Q: The target is a bacterial protein of the 2'-5' RNA ligase superfamily: MAEEFLMLMADFDDESQRIMSGWYEKLHAEGFVGKQTPNLPFHISLACFSLDKESEAVSEMNELAKNFKAVPVHISHIGLFAGGSVLYAAPDMNPADLLELRKSIKTEKYEQYSWTPHATILIDEPVIIQRAMPFFVESFQPFMGKITKLQLCAFWPTREIAMVNLEA

The starting nanobody, numbered sequentially along its chain, is: QVQLAESGGGLVQPGGSLRLSCSASGGSSYFYSMGWYRQAPGKQRELVASIYDLWFVFTNYADSVKGRFTISRDNVEKRVYLEMNNLKPEDTAVYYCNAEDFDDEYWGQGTQVTVSS

In silico complex, binder last:
Amino acid sequence: MAEEFLMLMADFDDESQRIMSGWYEKLHAEGFVGKQTPNLPFHISLACFSLDKESEAVSEMNELAKNFKAVPVHISHIGLFAGGSVLYAAPDMNPADLLELRKSIKTEKYEQYSWTPHATILIDEPVIIQRAMPFFVESFQPFMGKITKLQLCAFWPTREIAMVNLEA
Amino acid sequence: QVQLAESGGGLVQPGGSLRLSCSASGGSSYFYSMGWYRQAPGKQRELVASIYDLWFVFTNYADSVKGRFTISRDNVEKRVYLEMNNLKPEDTAVYYCNAEDFDDEYWGQGTQVTVSS
């Protein structure tokens, strides 16, 4: 399969990763492995771009890191996308600092719908997600997360293009 | 078992139009990608158009069909369509429906499109 798009990701700090990994580990212990892209940290997708925007997106990612510090993000609820195939945890409906970061992205975005910030926990067929939901609901607790890194990747297959830290 | 069935192919004059349809049945309850490929005699199968629909939506078109072809999908009925306008002899090929879920990629049997005087 050839690469189809670029994604600029906002990656969570180590403490947030530990919390979110705990949710996934409970699901995994119950037999839910998922189809989500392996070896990526938990993240919120900030924007998707067409492949021809790669150099522009890298330059912009570096500029964003100069202008933004680590972004606090209150992870407050859970949801589903794509016919029930994507189980996620999500920030507040109006996450001011995260919205400012998203609004600062000037590179032309590829997506055709409104941006819905989320952190993917499990991707699978809807019937499997339906079976996983009670376990996730039981283990989910809201927490104050923090975005400390920006990462640009191409998908699929996954190609890691660039990564920058946000200052504390 | 997932089954894909194409329809709408045929013979058409240059400059004409056709609309291809593909229905999916069986197994999977969600395809995050659906699309159309084509293969002319002696050539490799090539992408014509695709729609990705998961947490965001985008479409891809081969350069040779941009502005002439339009892809669309119906997620409730699990159908994908290709509206082909201003057809040219070089569009002559077998057109294959394609769909992907998280386990596999699926193909239809193909429908012939012939653009000739």

A: All structures and outcomes here are computed predictions, with no experimental check.

Q: What do D53Y in CDR2 and D104G in CDR3 do together?

A: Predicted binding is weaker. Neither aspartate has a steady target contact, and the variant cannot be placed reliably, so contacts don't explain the loss. The starting design remains the baseline.

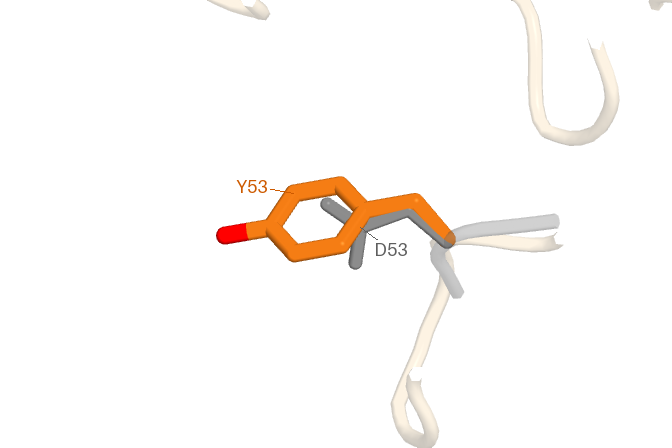
D53Y, with no target residue near enough to draw; close-ups show old side chains in gray, new ones in orange and target residues in blue. In every panel, a dashed line is a polar contact in that particular model; the text goes by what most predictions agree on, which may be fewer bonds.

Q: How does Y30S in CDR1 fare?

A: It is a poorer predicted binder. The tyrosine lies against the target's A82 and G83, and the serine version has no dependable pose. In this background, the ring may help steady the loop.

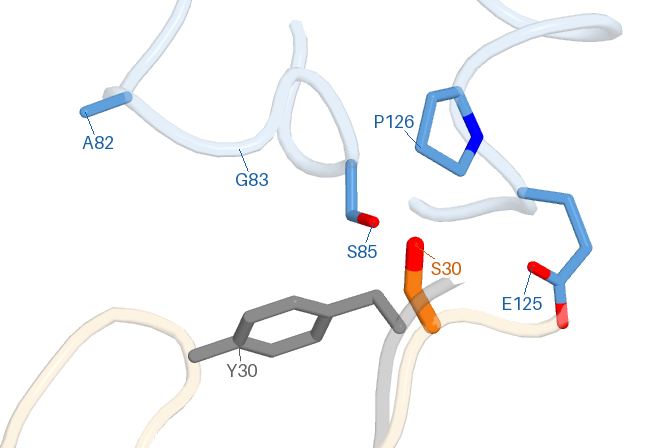
Y30S with target residues A82, G83 and E125.

Q: What about S29K, F56R and D101R?

A: Computed binding drops sharply, leaving the pose uncertain. In the baseline, S29 grazes the target's E125 and P126, D101 sits near E125, and F56 rests against target residues F5, C48 and E111. Putting a charge in that largely nonpolar spot could be costly, though the mutations aren't separated.

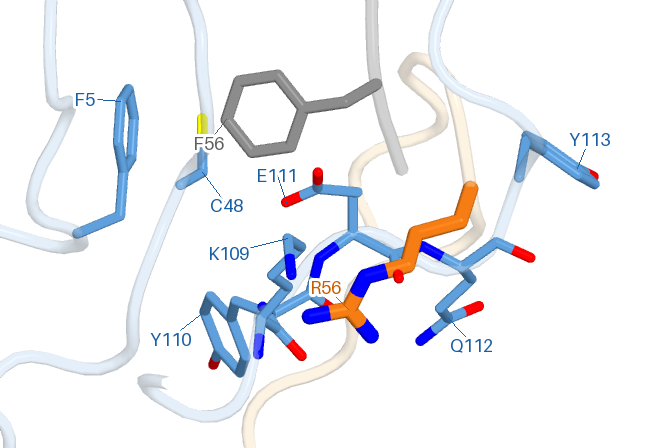
F56R laid onto the earlier design's pose, with target residues F5, C48 and E111.

Q: And L54P in CDR2?

A: It is expected to reduce affinity greatly. Leucine makes a hydrophobic contact with the target's V86. Proline is shorter and restricts the backbone, so it may distort the loop, but no trustworthy pose emerges to show this.

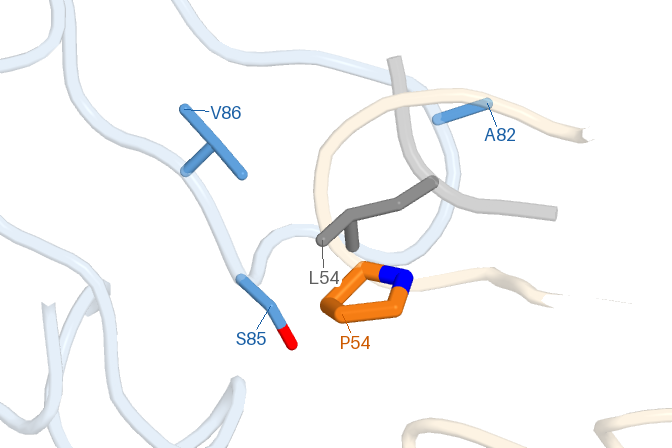
L54P with target residues A82, S85 and V86.

Q: What happens with F102D in CDR3?

A: Predicted binding is far weaker. The phenylalanine lies against the target's K35 and I123. The variant's placement is unclear, but aspartate probably gives up that nonpolar contact while adding charge near the target's acidic D124 and E125.

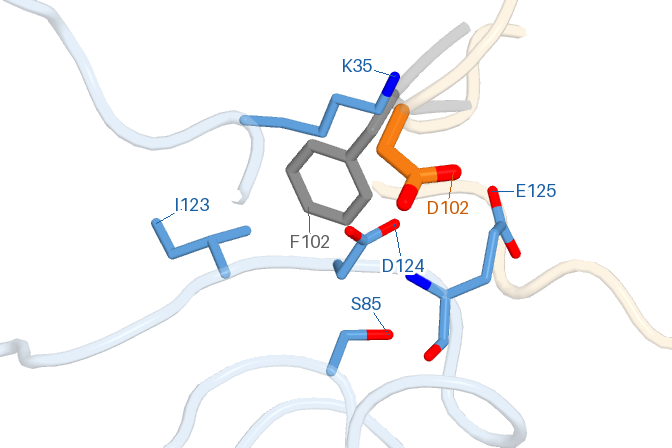
F102D laid onto the earlier design's pose, with target residues K35, I123 and E125.

Q: What does D101Y do next door?

A: Computed binding goes down. D101 sits close to the like-charged E125 of the target, so removing its charge might seem helpful. With no reliable pose for the variant, the loss is unexplained.

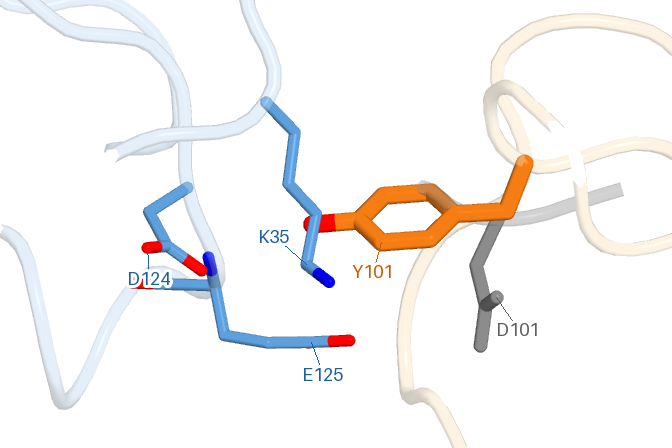
D101Y with target residues K35, D124 and E125.

Q: How about L54I with D103Q?

A: The pair makes a poorer predicted binder, with an uncertain pose. Isoleucine branches closer to the backbone, which may alter the fit against the target's V86. Glutamine removes a like charge near the target's E125, but cannot keep D103's salt bridge to its K35. Either mutation could be responsible.

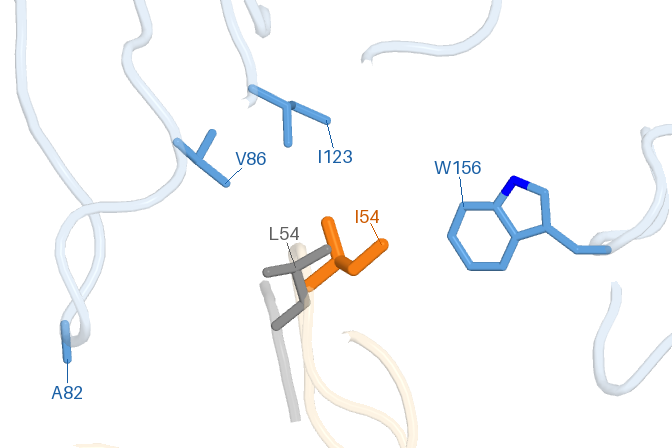
L54I with target residues A82, V86 and I123.

Q: What does F56W in CDR2 do?

A: Predicted binding is about the same. The larger ring keeps target residues C48 and E111 and trades F5 for M7 and S45. The site seems to have room for it without rewarding it, and the baseline keeps phenylalanine.

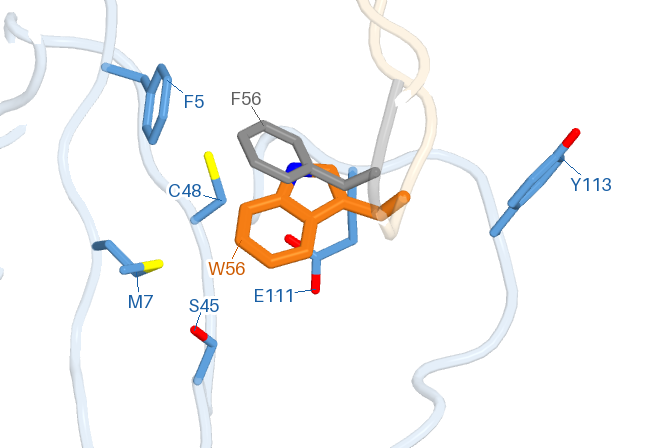
F56W with target residues F5, M7, S45 and C48.

Q: And L54F?

A: This is expected to reduce affinity. No dependable pose replaces the one with leucine against the target's V86. Together with the proline and isoleucine designs, it suggests that shape matters here as well as hydrophobicity.

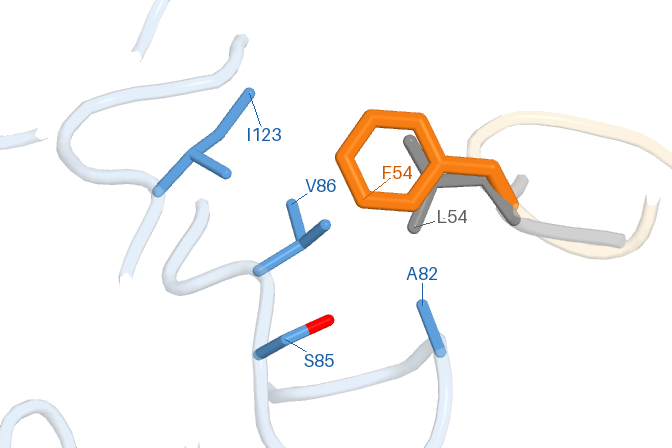
L54F with target residues A82, V86 and I123.

Q: What comes of Y52F, V57Q and D103W?

A: The design is a much poorer predicted binder and cannot be placed with confidence. In the baseline, Y52 touches the target's W156 and D103 pairs with its K35. V57 lies against target Y113 and forms a backbone-to-backbone hydrogen bond with Q112. Losing the salt bridge or disturbing that backbone pairing could each contribute.

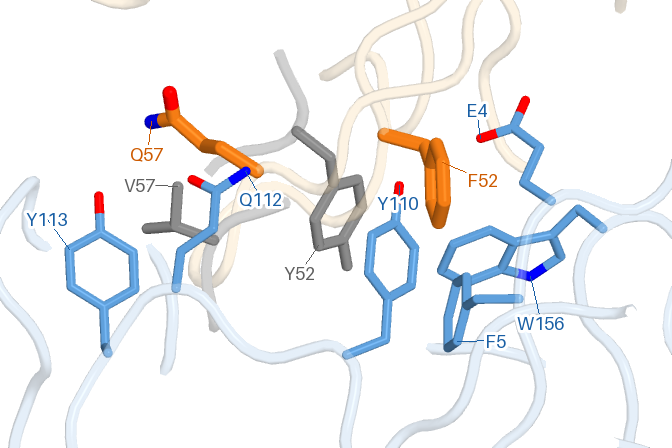
Y52F and V57Q with target residues Q112, Y113 and W156.

Q: What about Y52F with E100R in CDR3?

A: Predicted binding is stronger, and this becomes the baseline. Without its hydroxyl, the ring at 52 keeps the target's W156 and adds F5. E100 only brushes the target's M1, whereas arginine rests against it and forms a salt bridge with E4. The binder's Y32 and L54 also reach W156, and its F58 reaches C48. Both mutations look chemically suitable, and the credit belongs to the pair.

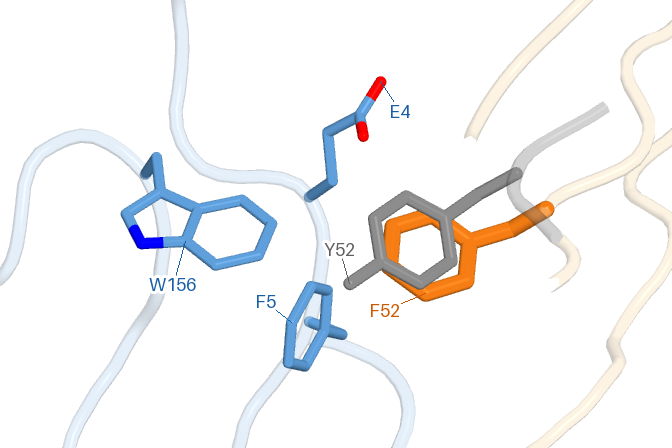
Y52F with target residues E4, F5 and W156.

Q: How does R100K compare?

A: Computed binding is essentially unchanged. Lysine keeps the contact with the target's M1 and the salt bridge to E4, suggesting that either long, positive side chain serves. The baseline retains arginine.

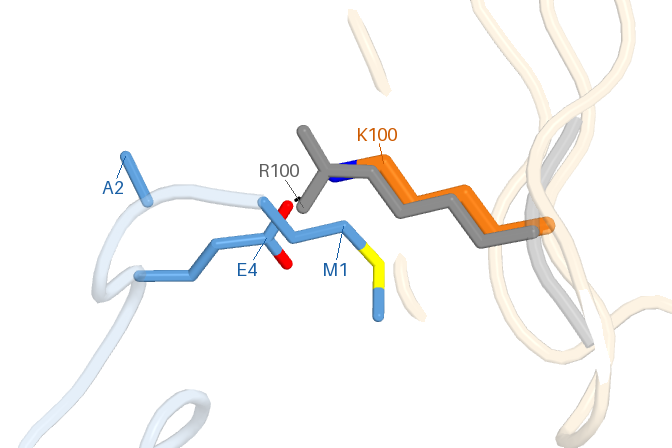
R100K with target residues M1, A2 and E4.

Q: And S29D with F56W?

A: Computed binding goes down. Where serine only grazes the target's E125, D29 makes a backbone hydrogen bond to it and touches P126, but brings like charges together. W56 exchanges target residues F5 and E111 for S45 and A47. Since F56W alone was neutral earlier, repulsion at 29 is a plausible cause, though the background has changed.

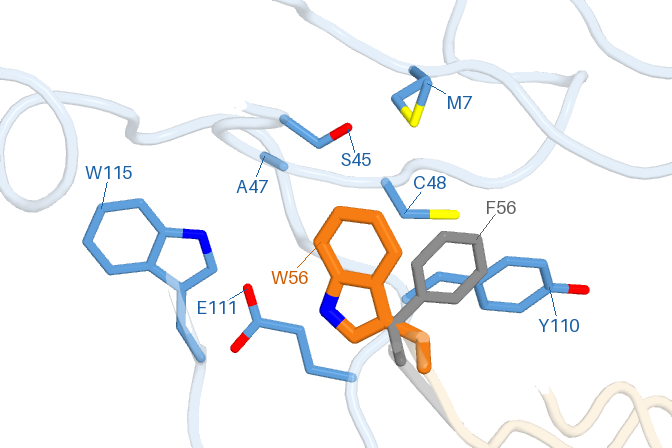
F56W with target residues M7, S45, A47 and C48.

Q: What do S28R, F52Y and T59N do?

A: They are expected to reduce affinity. Position 28 still only skims the target's E125 and P126, and N59 keeps threonine's hydrogen bond to target Q112. The restored tyrosine hydrogen-bonds to the target's E4 but leaves F5 and W156. That may be a poor trade, although it isn't tested alone.

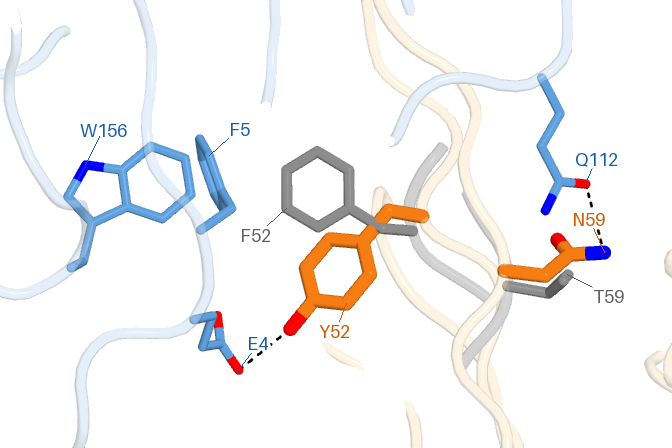
F52Y and T59N with target residues E4, F5, Q112 and W156.

Q: How about F52G with F56Y?

A: Predicted binding is much weaker, and the pose is unresolved. Glycine removes the ring touching the target's F5 and W156, while tyrosine adds a hydroxyl to the ring beside its F5, M7 and C48. Both could undermine the hydrophobic contact.

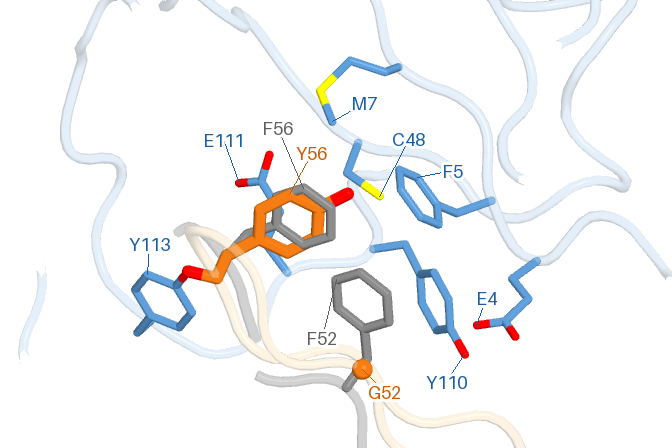
F56Y and F52G with target residues F5, M7 and C48.

Q: What happens with Y30N and F58W?

A: The result is a poorer predicted binder. N30 gives up the target's A82 and only brushes E125 and P126. W58 keeps target residues F5, C48 and Y110, adds F49 and S50, and hydrogen-bonds to the backbone of E4, as the binder's N60 now does too. These added contacts don't account for the decline.

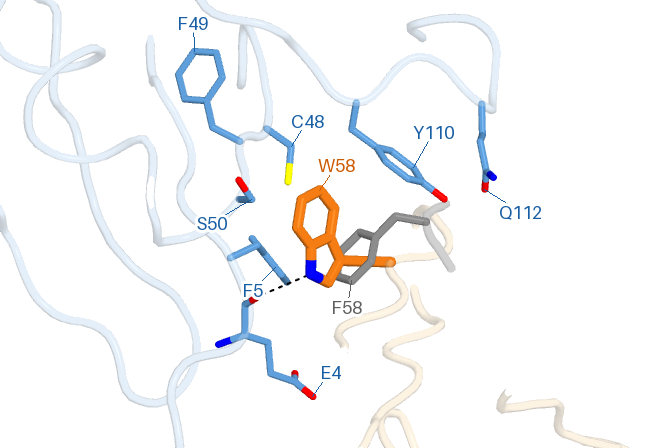
F58W with target residues E4, F5, C48, F49 and Y110.

Q: What does Y30S do on the current baseline?

A: Computed binding goes up, and the mutation is kept. Serine leaves the target's A82 and hydrogen-bonds to E125 through both backbone and side chain. The binder's F58 gains target F49 and S50, and its N60 bonds to the backbone of E4. Meanwhile, binder T59 loses its bond to Q112, and D103 no longer sits near E125. The same mutation lowered predicted binding before Y52F and E100R, so that pair may allow a pose in which serine is useful.

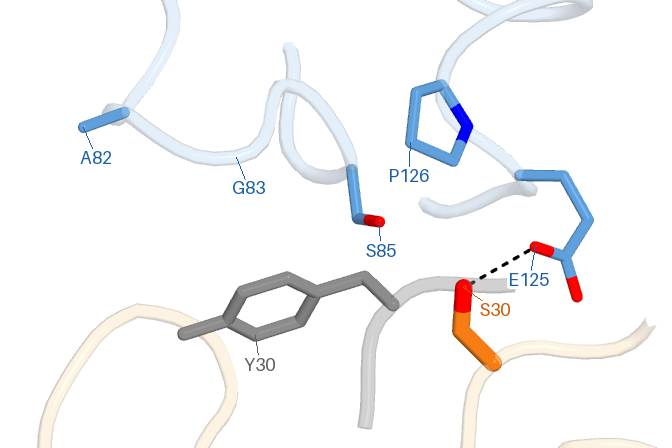
Y30S with target residues A82, E125 and P126.

Q: And S29N, Y32P and D53E?

A: They are expected to enhance affinity and are carried forward. N29 only grazes the target's K35 and E125, P32 gives up tyrosine's contact with W156, and position 53 still has no steady partner. Elsewhere, the binder's L54 gains target A82 and V86 and its D101 gains K35, while its W55 loses W156 and D103 loses the K35 salt bridge. The benefit may come indirectly from loop shape, and no single mutation can be credited.

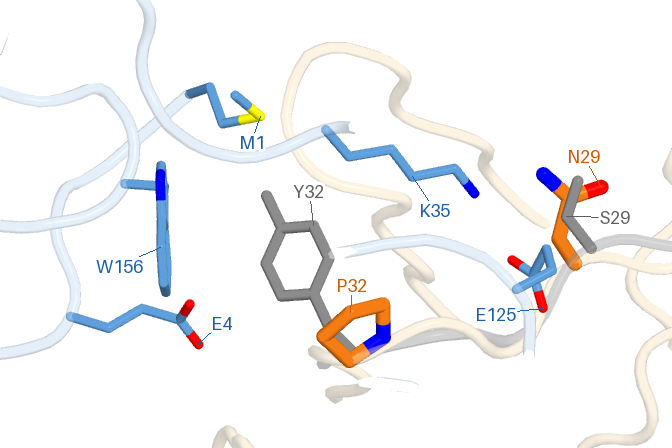
Y32P and S29N with target residues K35, E125 and W156.

Q: Which design comes out best overall?

A: That last one, a far better predicted binder than the start, with a confidently modelled interface. It carries S29N, Y30S, Y32P, Y52F, D53E and E100R.

Its sequence is: QVQLAESGGGLVQPGGSLRLSCSASGGSNSFPSMGWYRQAPGKQRELVASIFELWFVFTNYADSVKGRFTISRDNVEKRVYLEMNNLKPEDTAVYYCNARDFDDEYWGQGTQVTVSS

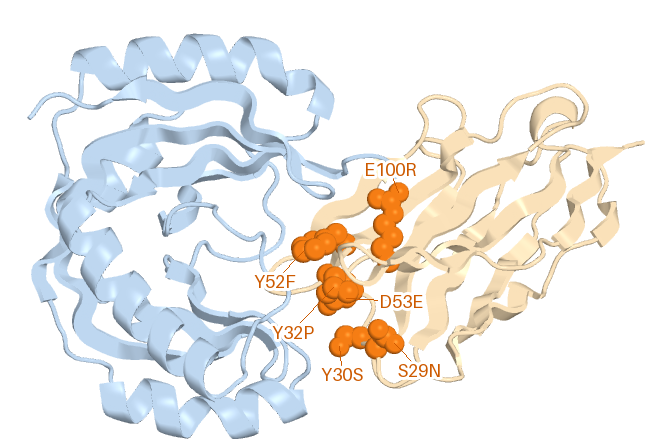
The final complex, with the target in pale blue, the binder in pale orange and side chains that differ from the start as orange spheres.

Q: What does this target want from a binder?

A: The predictions favor a hydrophobic CDR2 against the target's strands. Binder F52, F56 and F58 gather around target F5, with F52 also reaching W156 and the other two C48. Binder L54 and W55 cover target V86, and V57 meets Q112 and Y113. In CDR3, the ring of F102 lies against target K35, I123 and W156.

Around this core, they favor matched polar partners: arginine or lysine at 100 by the target's N-terminus, an aspartate to pair with target K35 (D101 in the final design), and hydrogen bonds from binder T59 to target Y110 and from binder S33 and N60 to target E4. Serine at 30 suits target E125, but is favored only once F52 and R100 are present.

They disfavor proline or phenylalanine at 54, aspartate at 102 and tyrosine at 101. Less certainly, since these come in combinations, they argue against glycine at 52, arginine or tyrosine at 56 and aspartate at 29. Enlarging the rings at 56 or 58 brings no predicted gain in the designs tried.